User: The target is an acyl carrier protein from Prevotellaceae.

Target sequence: MSRQQEIAQIVLEILEEPISEKSINEIINSQNITDMGMTSLNMVMFIVELENKYDCKIDITGLCTKDMHTVAGWCKLIDKVITK

Starting nanobody, numbered sequentially like the target: EVQLVESGGGLVQPGGSLRLSCAASGGTIDRAVMGWFRQAPGKEREFVAAIYTRIDLTAYADSVKGRFTISADNSKNTAYLQMNSLKPEDTAVYYCAKIPRVRDVDWGQGTLVTVSS

Structure prediction before any mutation:
């Protein structure tokens, strides 16, 4: 499973939505995942789940809001943190 | 397993303030998501506020945003809810929770907050 697919699956789990090839691709292709029903609590839990899955610490103080809107943006951030 | 004890509830007039405390034992609140939920009579339990204690990242229900502030003191193993500008609709039993993952929430026993003239 690609990292983009892994991150999309976490989004679906938090939203309590069915996980399928179609729904994974909808999340991956979304221009703004916050428009898909992510509450502020959901975003807190999303960050926690990313840190747990990738055993990393995410520094949210330097994040651009565009990067936080897409799976690709989060994937880029995670790749940078875990390769460092 | 963690045990959570809420305190600080009581009777207050509209426009007043209360500070709720949630003391944890048997486990740490460090690097955890701590939350407050409330349940008014005849209603379902609803989310109020949460904090991820590693980075103090917070979330609030729209109905309390700007009036309530969640915080945590890891050295005292205690989470807090500062409630300002209280309204009668804030009347509820307030529950503290530790949310280590999506499922398996640890709940406190609740503390009653009554806002009335």

Reply: None of these binders has been made or tested, so all structures and binding outcomes are predictions.

User: The first candidate has A50S and Y52D in the binder's CDR2. A50 grazes target L41, while Y52 packs against target V48 and E51 and hydrogen-bonds to E51. Do the edits weaken binding?

Reply: Yes, predicted binding is far weaker, and no reliable pose emerges. Aspartate probably hurts by removing the ring and placing a negative charge near target E51, though A50S may contribute.

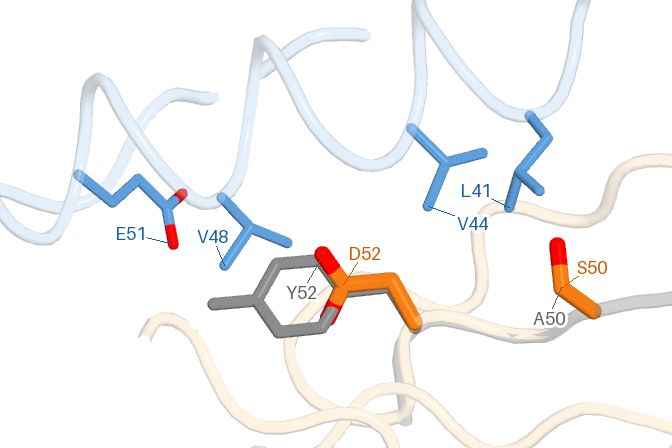
Y52D and A50S laid onto the earlier pose near target L41, V44, V48 and E51, with old side chains gray, new ones orange and target residues blue. Each close-up shows one of several predicted models, with close polar atoms joined by dashes; only those that persist from model to model count as bonds in the text.

User: Binder R54 forms a salt bridge with target E51, rests on K57 and hydrogen-bonds to the I58 backbone. Binder L57 contacts target V44 and I60. Does the nanobody bind better with R54F and L57M?

Reply: No, it is predicted to bind worse. Methionine adds target M43 and I47, and phenylalanine lies against E51 and K57. Losing arginine's salt bridge and hydrogen bond likely outweighs the extra packing.

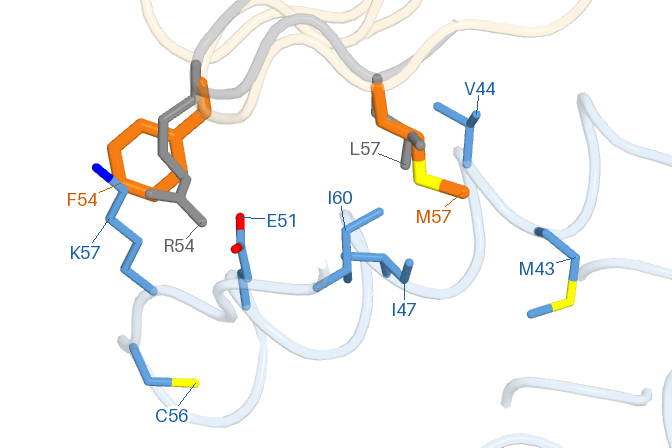
R54F and L57M beside target M43, V44, I47, E51, K57 and I60.

User: V33, in CDR1, sits on target V44 and M45, and R101, in CDR3, forms a salt bridge with target E49. How do V33I and R101Q alter recognition?

Reply: Predicted recognition is about the same, so the starting design remains the running best. Isoleucine also reaches target V48, while glutamine only brushes E49 and N52. Added packing may offset the lost bridge, or both effects may be small.

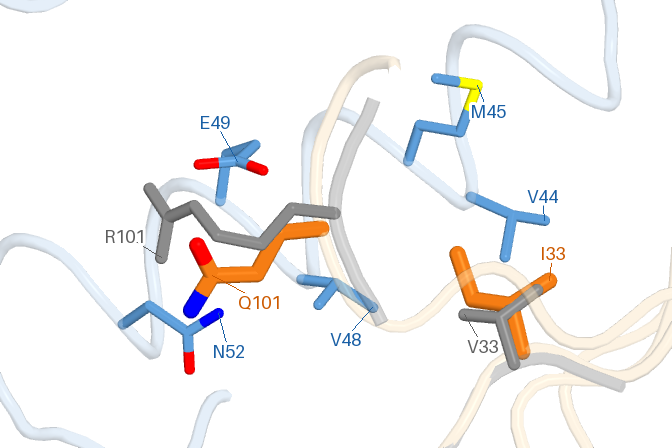
V33I and R101Q near target V44, M45, V48, E49 and N52.

User: Binder I55 and L57 both contact target I60, and L57 also meets V44. Is binding gained or reduced with I55T and L57F?

Reply: Reduced, in the prediction. Phenylalanine spreads over target M43, V44, I47 and I60, but threonine makes only glancing contacts. A smaller, more polar residue probably covers I60 poorly, although the ring could also be a poor fit.

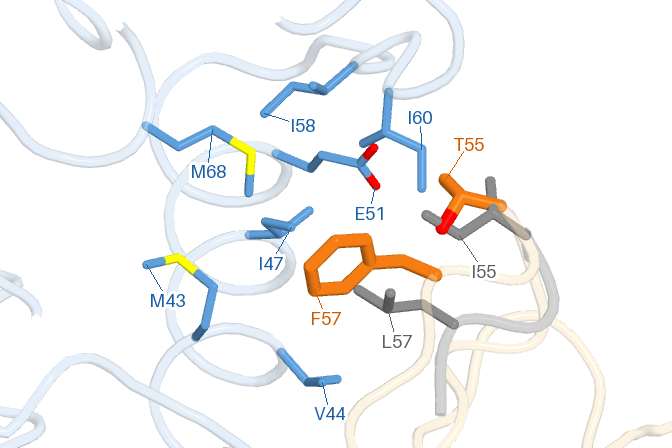
I55T and L57F near target M43, V44, I47, E51, I58 and I60.

User: Take R54S and I55V, replacing the binder's links to target E51, K57, I58 and I60. Is binding lower or higher?

Reply: Lower, as modelled. Serine scarcely reaches target E51 and K57, and valine rests on K57 instead of I60. Both side chains seem too short to do their predecessors' work.

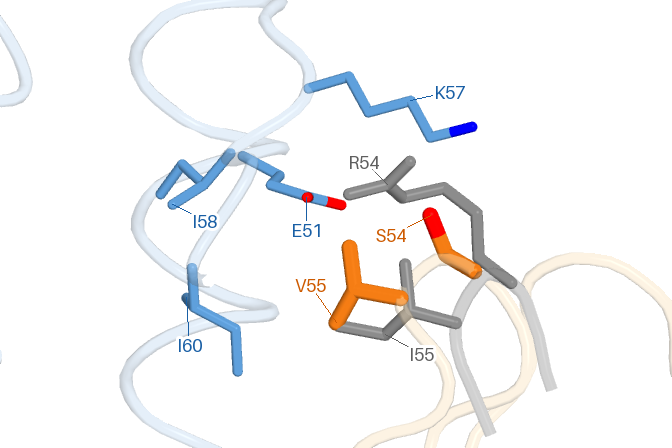
R54S and I55V near target E51, K57, I58 and I60.

User: Binder A59 lies against target S40 and L41, and R54 pairs with target E51. Do R54E and A59F weaken binding?

Reply: Yes, the predicted loss is large, with no dependable pose. Glutamate would turn attraction to target E51 into repulsion, and phenylalanine may crowd the space alanine occupies. Either could be responsible.

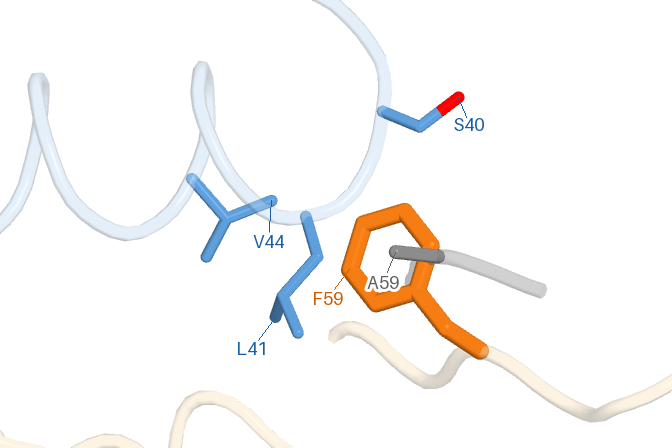
A59F beside target S40, L41 and V44.

User: Does the nanobody bind better with L57N and A59P? The leucine covers target V44 and I60, and the alanine meets S40 and L41.

Reply: No, the prediction is worse. Asparagine keeps only target V44, and proline trades L41 for V44. Binder R54 also loses its hold on target K57 and the I58 backbone. A polar side chain on a greasy patch, or proline's rigidity, may unsettle CDR2.

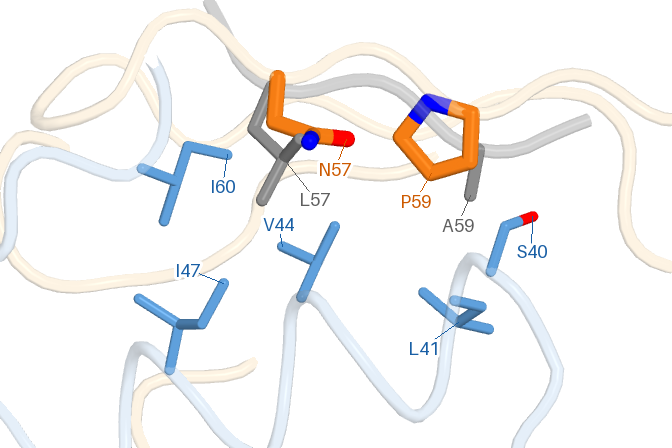
L57N and A59P near target S40, L41, V44, I47 and I60.

User: In CDR3, I99 rests on target M45, and R103 has no stable contact. How do I99M and R103Y alter recognition?

Reply: Predicted recognition improves, making this the running best. Methionine lightly touches target L41 and M45, tyrosine grazes E16, and binder A59 loses L41. These faint contacts do not explain the gain, and neither edit can be credited alone.

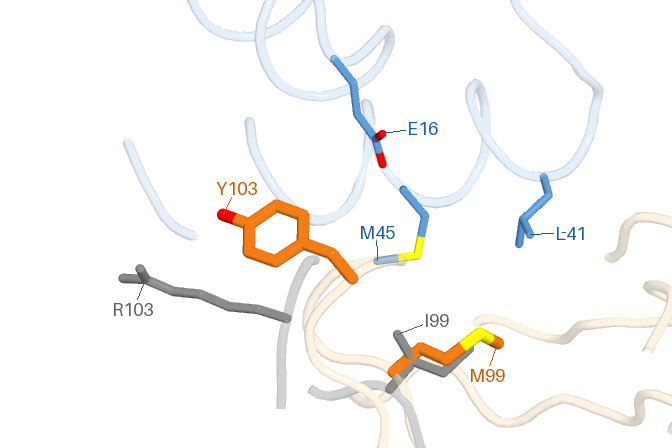
I99M and R103Y near target E16, L41 and M45.

User: On that design, binder A59 contacts target S40, and P100 brushes target M45. Is binding gained or reduced with A59L and P100A?

Reply: The models show it reduced. Leucine meets target S40, L41 and V44, and alanine skims M45 and E49, but binder V33 loses target V44. Bulk at position 59 may push neighbouring contacts out of place.

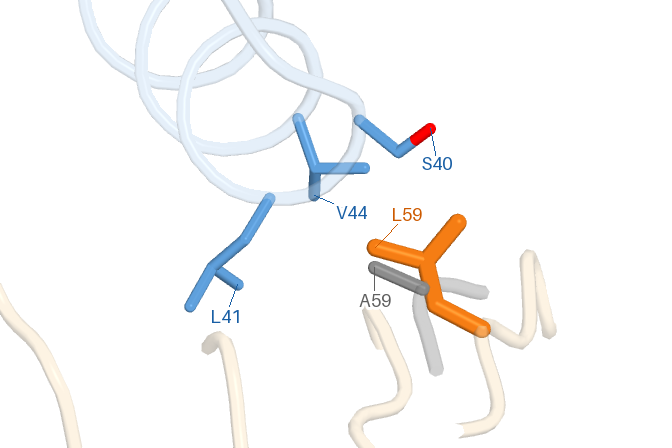
A59L beside target S40, L41 and V44.

User: Next come Y52R and R101K. The tyrosine lies on target V48 and E51, and the arginine pairs with E49. Is binding lower or higher?

Reply: Far lower by prediction, and the pose is uncertain. Lysine preserves the positive charge, so I suspect the lost ring at binder position 52 more. Arginine could pair with target E51 in principle, but may fit poorly over V48.

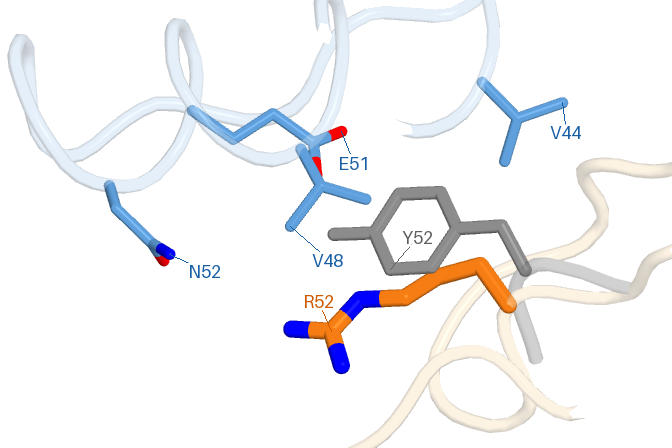
Y52R near target V44, V48, E51 and N52.

User: Do L57M and R101D weaken binding? Binder L57 covers target V44 and I60, and R101 bridges to target E49.

Reply: Yes, they are predicted to weaken it greatly. Methionine again adds target M43 and I47, while aspartate sits near the like-charged E49. Repulsion is the likely cause, and would explain why neutral glutamine is tolerated in its candidate.

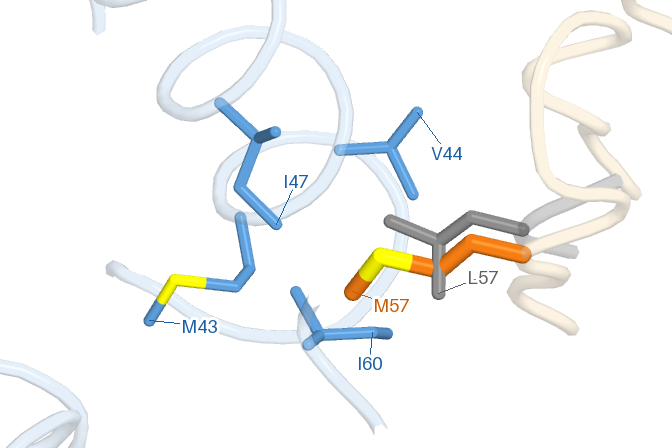
L57M beside target M43, V44, I47 and I60.

User: Binder Y52 packs on target V48 and E51, with a hydrogen bond to E51, and P100 grazes M45. Does the nanobody bind better with Y52F and P100I?

Reply: No, predicted binding is about the same, and the running best stands. Phenylalanine keeps the packing without the hydrogen bond, isoleucine brushes target N52, and binder M99 settles onto target L41. The ring at position 52 appears to matter more than its hydroxyl.

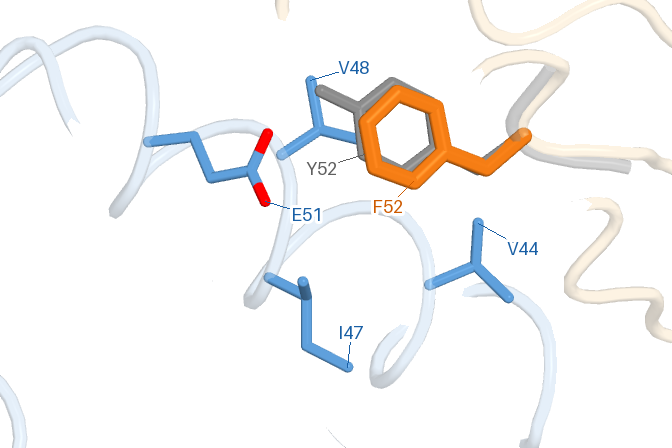
Y52F near target V44, I47, V48 and E51.

User: How do A59I and P100F alter recognition, given that the alanine meets target S40 and the proline just reaches M45?

Reply: Recognition worsens in the models. Isoleucine contacts target V44 instead of S40, and phenylalanine only skims M45 and E49. This again suggests little room at binder position 59, though the new ring may share the blame.

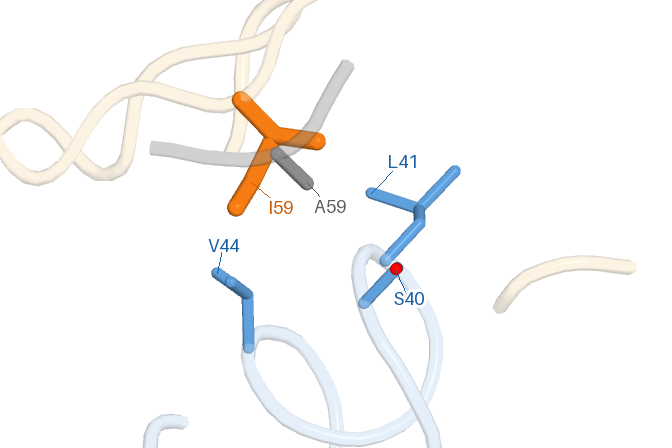
A59I beside target S40, L41 and V44.

User: R54W and R101Y replace the arginines paired with target E51 and E49. Is binding gained or reduced?

Reply: Predicted binding is sharply reduced, and no convincing pose remains. Neither aromatic residue can form a salt bridge, so the binder probably loses both charged anchors while having to accommodate bulky rings.

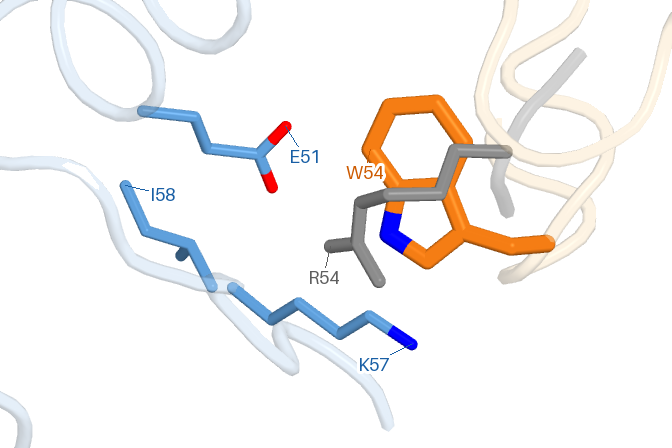
R54W near target E51, K57 and I58.

User: In the starting design, binder R31 sits near the like-charged target K57, while T53 has no lasting contact. Is binding lower or higher with R31V and T53S added to the running best?

Reply: Higher, by prediction, so both edits carry forward. Neither new residue makes steady contact, but the backbone of binder P100 gains a hydrogen bond to target N52. Relief of repulsion from K57 is plausible, although T53S could help by adjusting CDR2.

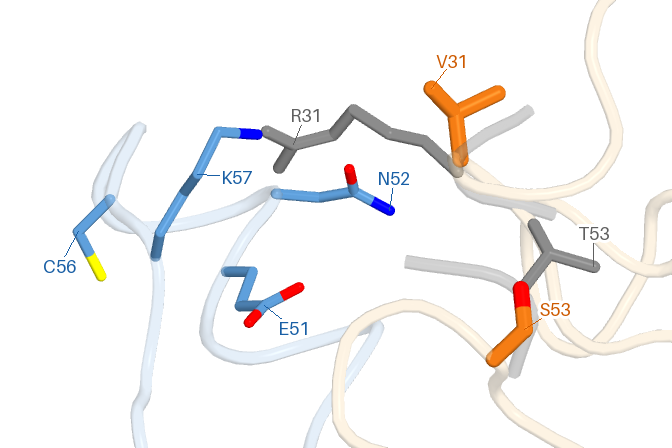
R31V and T53S near target E51, N52, C56 and K57.

User: Besides that P100 bond to target N52, binder Y103 now packs on target E16 and hydrogen-bonds to the E13 backbone. Do P100A and Y103H weaken binding?

Reply: No, they strengthen predicted binding, giving a new running best. Alanine merely brushes target V48 and N52, and histidine grazes E16. However, binder M99, R101 and V102 gain packing on target L41, E49 and I14, respectively, so CDR3 may seat better as a whole. P100A also appears in a weaker candidate, where A59L may be the liability.

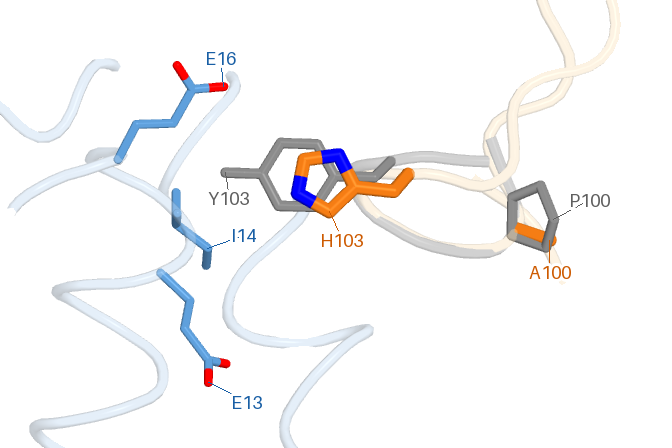
P100A and Y103H near target E13, I14 and E16.

User: Binder I55 now covers target I47 and I60, and A59 meets S40. Does the nanobody bind better with I55S and A59Q?

Reply: No, it is predicted to bind far worse. Serine hydrogen-bonds to target E51 but gives up the hydrophobic contacts, and glutamine touches S40 and V44. Binder R54 loses its bond to the target I58 backbone, and R101 its bridge to E49. Lost packing and added bulk may together shift the binder.

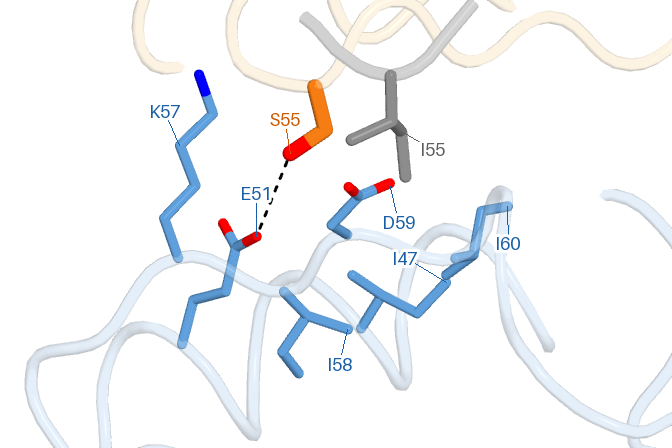
I55S near target I47, E51, K57, I58 and I60.

User: Which design is best overall?

Reply: The one carrying R31V, T53S, I99M, P100A and R103H relative to the start. Its predicted binding is far better than the starting design's, and its interface is modelled with confidence.

Final sequence: EVQLVESGGGLVQPGGSLRLSCAASGGTIDVAVMGWFRQAPGKEREFVAAIYSRIDLTAYADSVKGRFTISADNSKNTAYLQMNSLKPEDTAVYYCAKMARVHDVDWGQGTLVTVSS

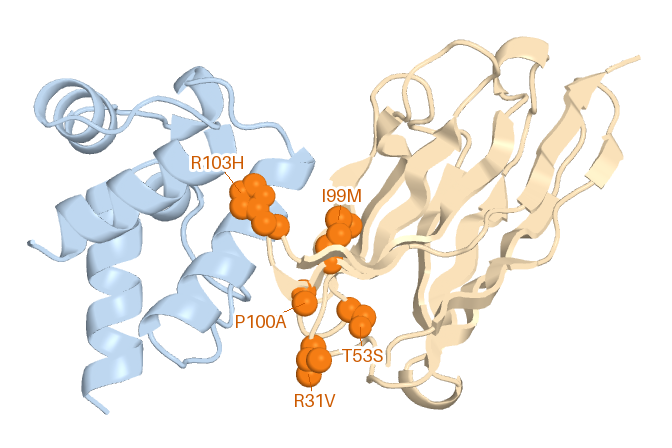
The final complex, with the target pale blue, the binder pale orange and side chains that differ from the start as orange spheres.

User: What does this target want from a binder?

Reply: The predictions favor hydrophobic cover for the target's helical L41, V44, M45, I47 and V48 and for I60 in its loop. Binder V33, F47, I55, L57 and M99 supply it, along with an aromatic ring at 52, either tyrosine or phenylalanine. In CDR3, V102 adds packing on target I14, M45 and E49.

Beside that patch, they favor arginine at binder 54, pairing with target E51 and the I58 backbone, and at 101, pairing with E49, though 101 seems more forgiving. Binder 59 does best as a small alanine against target S40.

They disfavor acidic residues facing target E49 or E51, charged replacements for the ring at binder 52, smaller or polar residues at 55, polarity at 57, bulk at 59 and possibly positive charge near target K57. Because the edits come in pairs, these individual preferences remain inferences.